Researcher: The target is an AsnC family transcriptional regulator from Actinomycetes, and the binder is a nanobody.

Target sequence: MGHWTFLTNHAHVLIYVARDPGARVREIALAVGITERTAHGILNDLVEDGYLRRTKEGRRNRYECVEDLPLRHPVESEHRVGELLRALRG

Starting nanobody: QVQLVESGGGLVQAGGSLRLSCAASGSISSFNRIGWYRQAPGKQRDFLAVIFSNGNISYADSVKGRFTISRDNAKNTAYLQMNSLKVEDTAVYYCAASESPYSSRSYWGQGTQVTVSS

Backbone model:
């Protein structure tokens, strides 16, 4: 109940795949501390809403963040995804 | 639910202009955000421009200065004015909207073809 973080798990997943574009869903889930089903759902949300591009490279997915797209909430809308990613590890 | 219908596409010579419209059908009078994207053959979908309910606007660097997004809230319609068109702008153009920053659901139009000839 009293547990919280400054960023949502959507942001955590986004940050993780920005660092590791070839990450498998299991690796993402472990790093973020969520189930594989939840990680898969978050990845699909990000792709559907245009924040991630997903392609196949052989048997793996590869992710590209759409850094020019603004952050999703109106409070944050003056800033782009790239600014978020840079602030948290460049 | 919400349906988005793009119009205004067509054939235009390089250097020309087109204005795209995205009309929302249904009962929703405003969106958290509405934006424009495009997809050229064999390429992935690219973000172009977005306008938020608070009026904030953002553009992709590739179209900044050439494209202008606007909206008419009374008509639930967004526009994309495209000037100084280049052959590289040839693509299917889509509008997309989100009702809320908390919703997982996004609404996408069927797309309108824009072809820029030299």
């Amino acid at each position: 109940m009293g547990h919280w973080t400054f960023l949502t798990n959507h942001a955590h997943v986004l940050i993780y795949v920005a660092r590791d574009p070839g990450a498998r869903v299991r690796e993402i889930a472990l790093a973020v501390g969520i189930t594989e089903r939840t990680a898969h759902g978050i990845l699909n949300d990000l792709v559907e809403d245009g924040y991630l591009r997903r392609t196949k490279e052989g048997r793996r997915n590869r992710y590209e963040c759409v850094e020019d797209l603004p952050l999703r909430h109106p409070v944050e809308s003056e800033h782009r995804v790239g600014e978020l990613l840079r602030a948290l590890r460049g | 639910q919400v349906q988005l219908v793009e119009s205004g596409g067509g054939l235009v010579q390089a250097g020309g202009s087109l204005r795209l419209s995205c009309a929302a059908s249904g009962s929703i009078s405003s969106f958290n955000r509405i934006g424009w994207y495009r997809q050229a053959p064999g390429k992935q979908r690219d973000f172009l421009a977005v306008i938020f309910s608070n009026g904030n606007i953002s553009y992709a660097d590739s179209v900044k200065g050439r494209f202008t997004i606007s909206r008419d809230n009374a008509k639930n319609t967004a526009y994309l004015q495209m000037n100084s068109l280049k052959v590289e702008d040839t693509a299917v153009y889509y509008c997309a909207a989100s009702e809320s920053p908390y919703s997982s659901r996004s609404y996408w139009g069927q797309g309108t073809q824009v072809t820029v000839s030299s």

Where do they meet?

Modeller: Along the target's loop from Asp68 to Arg80, with its acidic helix residues Glu48 and Asp49 and strand residue Arg53 alongside. All structures and outcomes here are model predictions, so experiments might disagree. Numbering runs sequentially along each chain, without an antibody scheme, and mutations are always in the nanobody.

Researcher: Take Phe52→Tyr/Asn54→Gly/Tyr59→Phe, in CDR2. Phe52 rests on target Pro70 and Ser77, Asn54 hydrogen-bonds to target Pro74's backbone, and Tyr59's backbone bonds to target Arg80. Which is predicted to bind more tightly, the mutant or the start?

Modeller: The start, which remains the working design. The mutant has no reliable pose, so contacts cannot explain the loss.

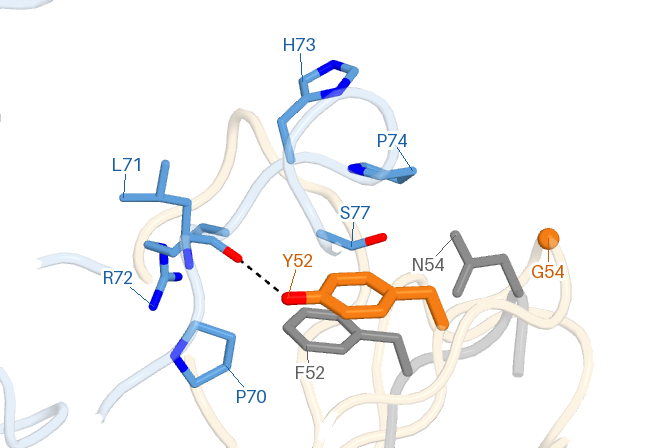
Phe52→Tyr/Asn54→Gly near target Pro70, Pro74 and Ser77, with old side chains gray, new ones orange and target residues blue. In every panel, a dashed line is a polar contact in that particular model; some don't hold up in repeat predictions, and the text doesn't count them.

Researcher: In CDR1, Asn32 bonds to target Arg72's backbone and touches target Pro74. In CDR3, Ser98 grazes target Arg72 and Ser106 bonds to target Asp49. Does Asn32→Tyr/Ser98→Ile/Ser106→Asn push predicted affinity up or down?

Modeller: Up, by a lot, making this the working design. Tyr32 keeps both contacts, Ile98 lies against target Arg72, and Asn106 against target Asp49. Better burial of the arginine's long side chain may outweigh the hydrogen bonds lost at binder positions 54, 56 and 106, though no single mutation can take the credit.

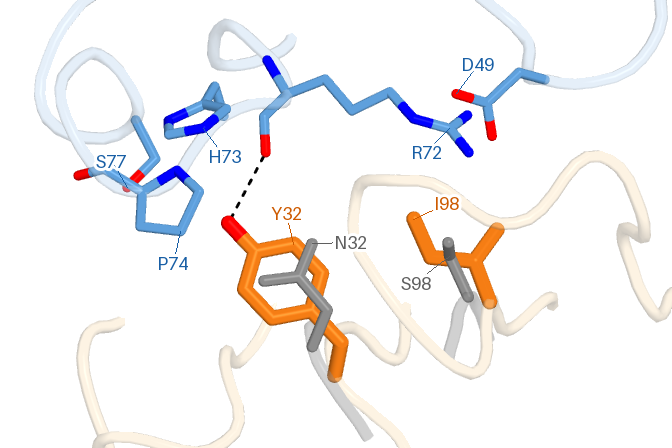
Asn32→Tyr/Ser98→Ile with target Asp49, Arg72 and Pro74.

Researcher: Tyr32 now meets target Arg72 and Pro74, Val50 in CDR2 touches target Pro70, and Ser103 in CDR3 bonds through its backbone to target Arg72. Assess whether Tyr32→Arg/Val50→Ile/Ser103→Asn damages binding.

Modeller: It does; predicted binding suffers badly, and no dependable pose emerges. Giving up the tyrosine's fit against the target loop is one possible cause.

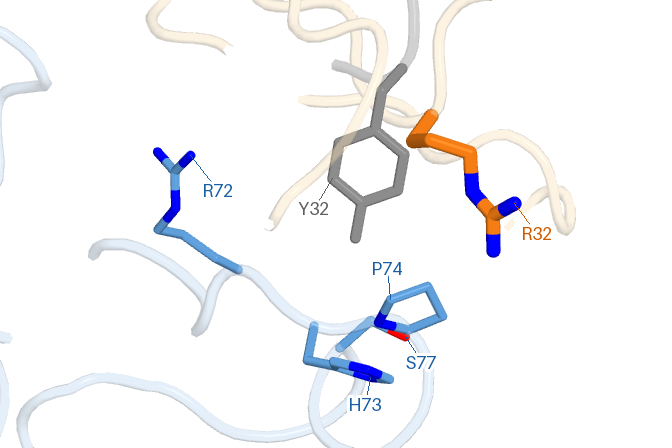
Tyr32→Arg beside target Arg72, His73 and Pro74.

Researcher: In CDR3, Pro101 touches target Pro74 and makes a backbone bond to target Arg72, Tyr102 touches and bonds to target His73, and Asn106 meets target Asp49. Is Pro101→Asp/Tyr102→Ser/Asn106→Gly predicted to outperform the working design?

Modeller: No, it underperforms. Asp101 and Ser102 make no lasting contact, Gly106 only brushes target Arg72, and binder Arg33 loses its salt bridge to target Asp49. Removing two rings and adding glycine probably loosens CDR3.

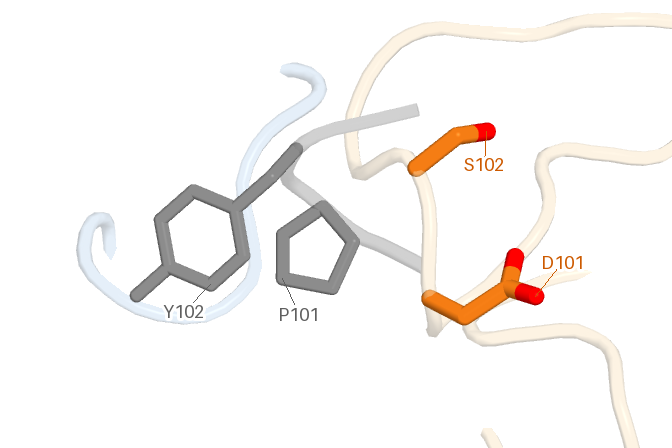
Pro101→Asp/Tyr102→Ser, with the old binder laid onto the new pose.

Researcher: Ser58 sits against target Pro70, Tyr59's backbone bonds to target Arg80, and Ile98 covers target Arg72. Would Ser58→Gly/Tyr59→Lys/Ile98→Phe be a step backward?

Modeller: Yes, predicted binding worsens sharply. The two CDR2 changes may unsettle the stretch facing target Pro70 and Arg80, but without a trustworthy pose the cause stays open.

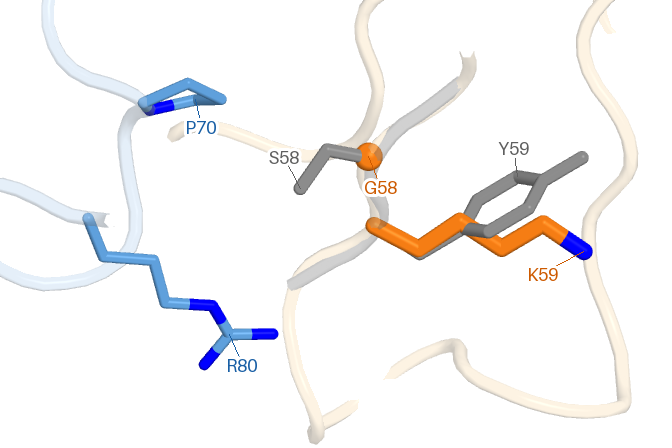
Ser58→Gly/Tyr59→Lys laid onto the earlier pose, with target Pro70 and Arg80.

Researcher: Tyr32, Ile98 and Pro101 all contact target Arg72, and the two rings also meet target Pro74. Say whether Tyr32→Asp/Ile98→Trp/Pro101→Tyr raises binding.

Modeller: It doesn't; it greatly lowers predicted binding, and the nanobody cannot be placed with confidence. Three contacts around one arginine change together, so none can be blamed alone.

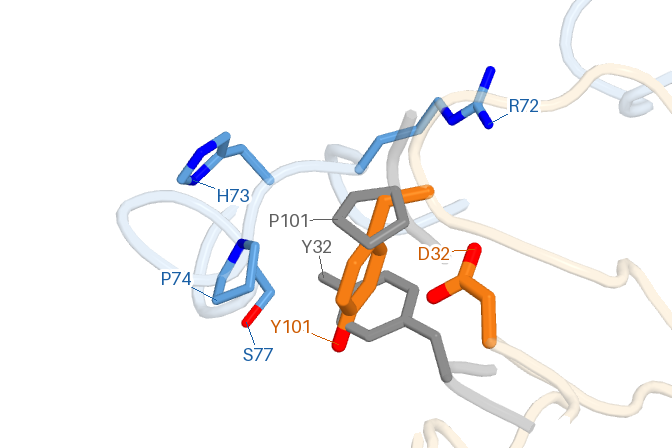
Tyr32→Asp/Pro101→Tyr near target Arg72, His73 and Pro74.

Researcher: Phe52 rests on target Pro70 and Ser77, Asn56 in CDR2 skims target Glu78, and Ser100 in CDR3 skims target Arg72. Compare Phe52→Leu/Asn56→Ser/Ser100→Asp with the working design: which binds more tightly?

Modeller: The working design is predicted to. Leu52 hardly reaches target Ser77, Ser56 has no stable partner, and Asp100 still only skims target Arg72 despite its opposite charge. Binder Arg33's salt bridge also goes. Leucine probably cannot replace the broad face of an aromatic ring.

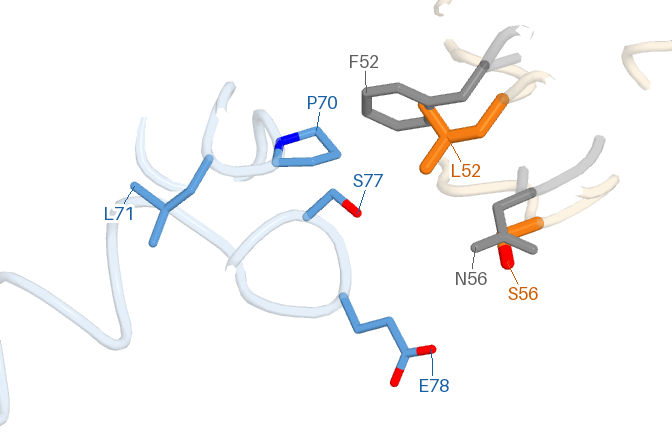
Phe52→Leu/Asn56→Ser with target Pro70, Ser77 and Glu78.

Researcher: Tyr32 contacts target Arg72 and Pro74, Arg33 pairs with target Asp49 and bonds to target Tyr51, and Val50 touches target Pro70. Does Tyr32→Ile/Arg33→His/Val50→Tyr move computed affinity up or down?

Modeller: Far down. The pose shifts, with Ile32 disengaged, His33 just grazing target Arg72, and Tyr50 still on target Pro70. Losing both CDR1 attachments likely costs more than the new contacts elsewhere repay.

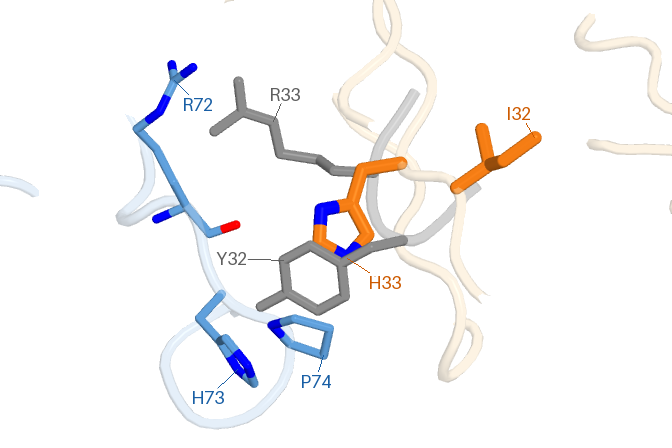
Tyr32→Ile/Arg33→His near target Arg72 to Pro74, with the old binder laid onto the new pose.

Researcher: Ser58 touches target Pro70, Pro101 meets target Arg72 and Pro74, and Asn106 lies on target Asp49. Does Ser58→Leu/Pro101→Phe/Asn106→Phe damage binding?

Modeller: It does; modelled binding suffers severely, leaving no credible pose. Three larger, greasy side chains may crowd the interface, and phenylalanine is a poor partner for an aspartate.

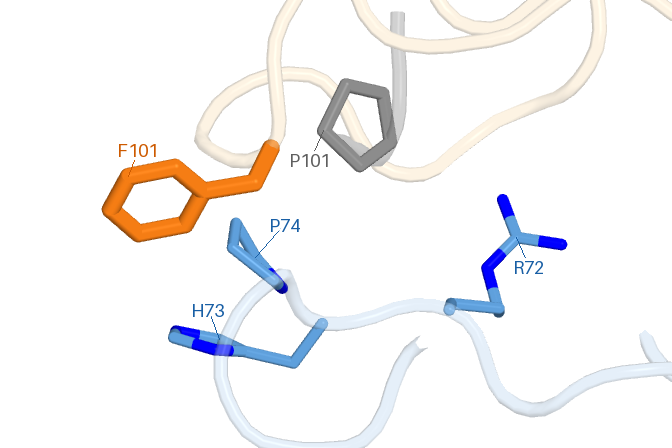
Pro101→Phe beside target Arg72, His73 and Pro74.

Researcher: Tyr32→Asp/Pro101→Thr/Asn106→Ser replaces both rings on target Arg72 and Pro74, along with the asparagine on target Asp49. Is it correct to say this outperforms the working design?

Modeller: No, it is predicted to underperform by a wide margin. Its pose is uncertain, but losing both rings seems a likelier cause than restoring the original Ser106.

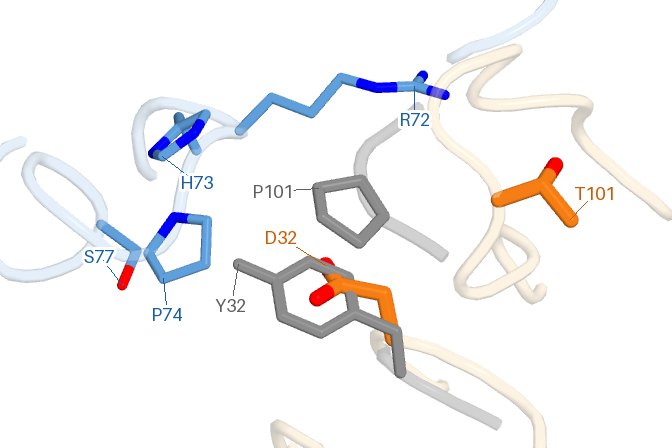
Tyr32→Asp/Pro101→Thr laid onto the earlier pose, with target Arg72 and Pro74.

Researcher: Tyr32 holds target Arg72 and Pro74, Tyr102 holds target His73, and Asn106 touches target Asp49. Would Tyr32→Ile/Tyr102→Met/Asn106→Ser be a step backward?

Modeller: Yes, predicted binding worsens. Ile32 keeps only target Pro74 and Met102 finds no steady partner, although Ser106 bonds to target Asp49. Neither hydrophobic replacement offers tyrosine's ring or hydroxyl, which may explain the decline, along with binder Arg33's lost salt bridge.

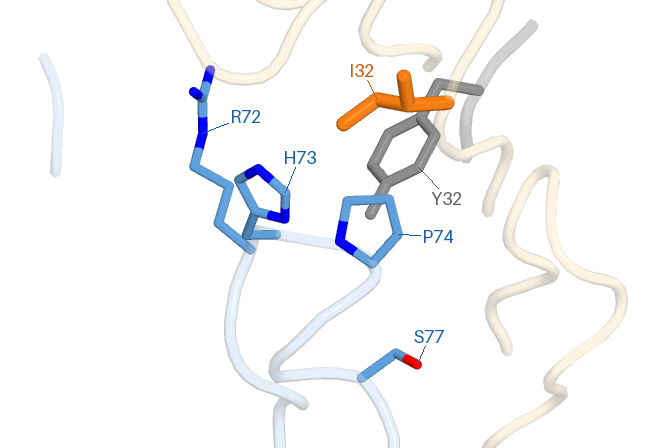
Tyr32→Ile with target Arg72, His73 and Pro74.

Researcher: Arg33 engages target Asp49 and Tyr51, Phe52 rests on target Pro70 and Ser77, and Ile98 on target Arg72. Say whether Arg33→Asn/Phe52→Tyr/Ile98→Trp raises predicted binding.

Modeller: It does, and this becomes the working design. In a shifted pose, Asn33 bonds to target Arg72's backbone. Tyr52 bonds to target Leu71's backbone and lies against target His73, Pro74 and Ser77, while Trp98 spans target Arg72 and His73. Wider coverage of the loop plausibly repays the salt bridges lost at binder positions 33 and 46. Tyr52 and Trp98 each appear in an earlier losing mutant, so the accompanying mutations seem to matter.

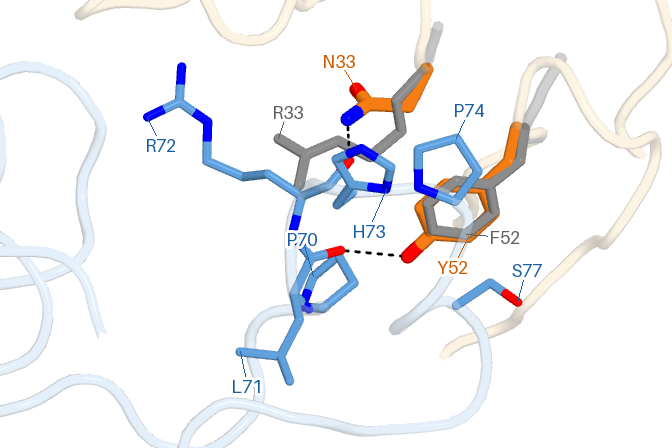
Arg33→Asn/Phe52→Tyr near target Pro70 to Pro74, with the old binder laid onto the new pose.

Researcher: Asn54 now touches target Pro74 and bonds to its backbone, while the backbones of Tyr59 and CDR3's Ser104 bond to target Arg80 and Arg72 respectively. Which binds more tightly, Asn54→Tyr/Tyr59→Glu/Ser104→Thr or the working design?

Modeller: The working design, by a large predicted margin. The mutant has no convincing pose. Backbone bonds can survive substitution, so losing Asn54's small amide is a reasonable suspect.

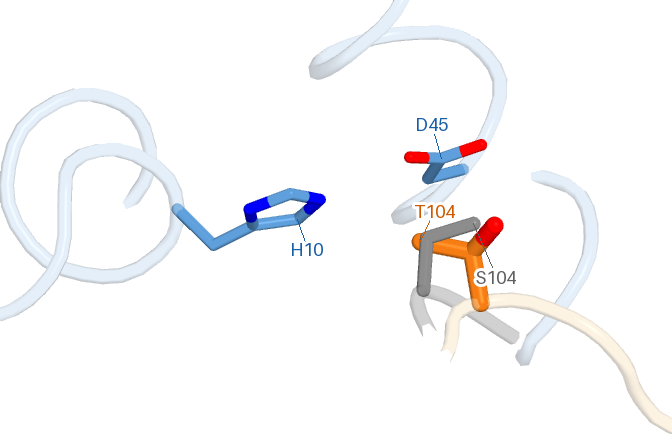
Ser104→Thr with target His10 and Asp45.

Researcher: Asn54 holds target Pro74 and Ser103 brushes target Arg72. Arg105, in CDR3, touches target Asp45 and forms salt bridges with target Glu48 and Asp49. Assess whether Asn54→Ala/Ser103→Asp/Arg105→Asn damages binding.

Modeller: It does; predicted binding suffers heavily. There is no reliable pose to inspect, but removing a positive charge and adding a negative one probably suits the acidic helix poorly.

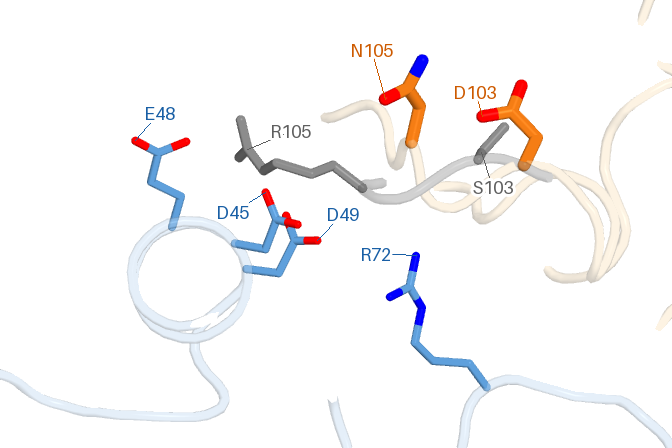
Ser103→Asp/Arg105→Asn laid onto the earlier pose, with target Asp45, Glu48, Asp49 and Arg72.

Researcher: Binder Ser53, in CDR2, grazes target Pro74, Asn54 bonds there, and Arg105 pairs with the target's acidic helix. Does Ser53→Leu/Asn54→Tyr/Arg105→Glu outperform the working design?

Modeller: No, its computed binding falls far short, and its placement is unresolved. Glu105 would likely repel the acids that arginine attracts, while Asn54's amide is again missing.

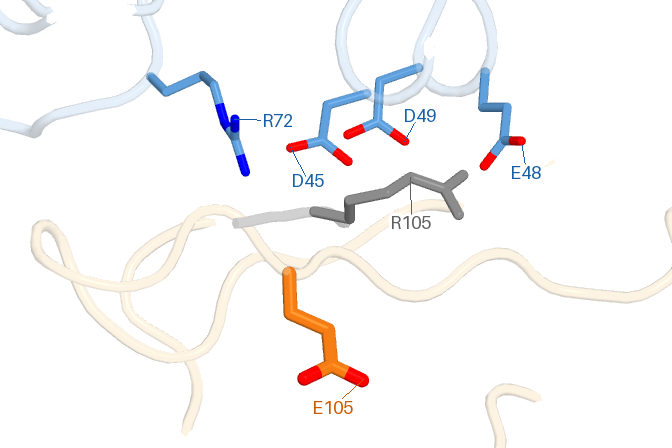
Arg105→Glu laid onto the earlier pose, with target Asp45, Glu48 and Asp49.

Researcher: Asn33 bonds to target Arg72, Tyr52 contacts target Leu71, His73, Pro74 and Ser77, and Trp98 covers target Arg72 and His73. Would Asn33→Trp/Tyr52→His/Trp98→Asp be a step backward?

Modeller: Yes, modelled binding worsens. The pose moves, putting Trp33 on target Leu69 and Pro70, and His52 on target Pro70 and Arg80. Trp33 and Asp98 both bond to target Tyr51, and Asp98 forms a salt bridge with target Arg72. These gains apparently cannot replace the aromatic cover over target Arg72 to Pro74.

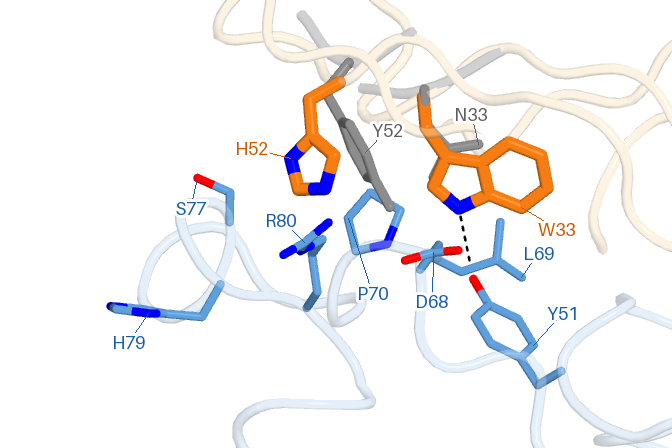
Asn33→Trp/Tyr52→His near target Tyr51, Leu69, Pro70 and Arg80, with the old binder laid onto the new pose.

Researcher: Tyr32 lies on target His73 and Pro74, Ser53 skims target Pro74, and Pro101 skims target His73. Does Tyr32→Trp/Ser53→Met/Pro101→Ile push predicted affinity up or down?

Modeller: Steeply down. Met53 settles against target Pro74, but Trp32 and Ile101 make no lasting contact, and binder Asn33 and Asn54 lose their bonds to the target backbone. Trp98 gains one but leaves target His73. Fit at position 32 may matter more than ring size.

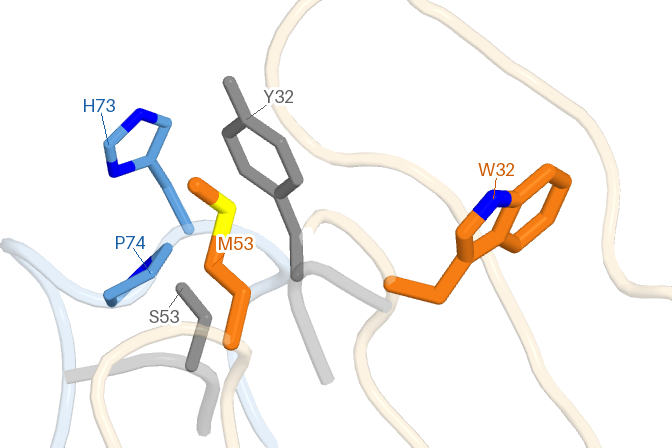
Tyr32→Trp/Ser53→Met with target His73 and Pro74.

Researcher: Which design comes out best overall?

Modeller: The one carrying Asn32→Tyr/Arg33→Asn/Phe52→Tyr/Ser98→Trp/Ser106→Asn. It is predicted to bind far better than the start, with moderate confidence in its interface.

Final sequence: QVQLVESGGGLVQAGGSLRLSCAASGSISSFYNIGWYRQAPGKQRDFLAVIYSNGNISYADSVKGRFTISRDNAKNTAYLQMNSLKVEDTAVYYCAAWESPYSSRNYWGQGTQVTVSS

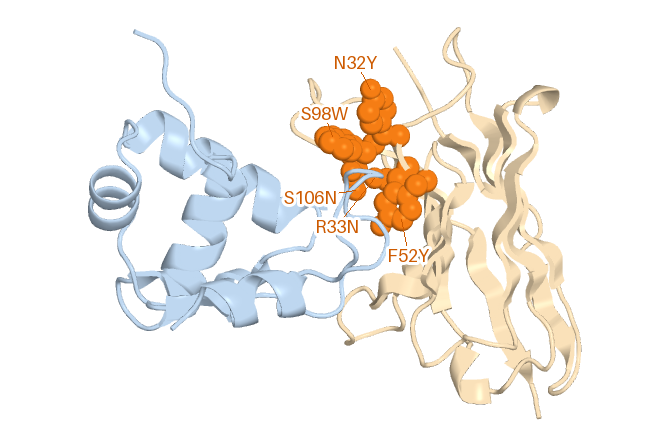
The final complex, with the target pale blue, the binder pale orange and side chains that differ from the start as orange spheres.

Researcher: What does this target want from a binder?

Modeller: The predictions favor aromatic cover over the target's Arg72, His73 and Pro74, supplied by binder Tyr32, Tyr52 and Trp98. They also favor hydrogen bonds to that loop's backbone, from Tyr52 and the small amides Asn33 and Asn54. The binder's hydrophobic Phe47 and Val50 cover target Pro70, its Asn56 bonds to target Ser77, and its Ser58 and Tyr59 bond to target Arg80. At the acidic helix, the predictions favor a positive charge at binder position 105, with Asn106 and Trp108 bonding to target Asp49.

They argue against removing that charge, putting smaller side chains at binder positions 52 and 98, or replacing binder Tyr32, Asn54 or Pro101, the last perhaps because it shapes CDR3. Since the mutations come in groups, these preferences are inferred, and they apply best to combinations that keep both the target's loop and its acidic helix engaged.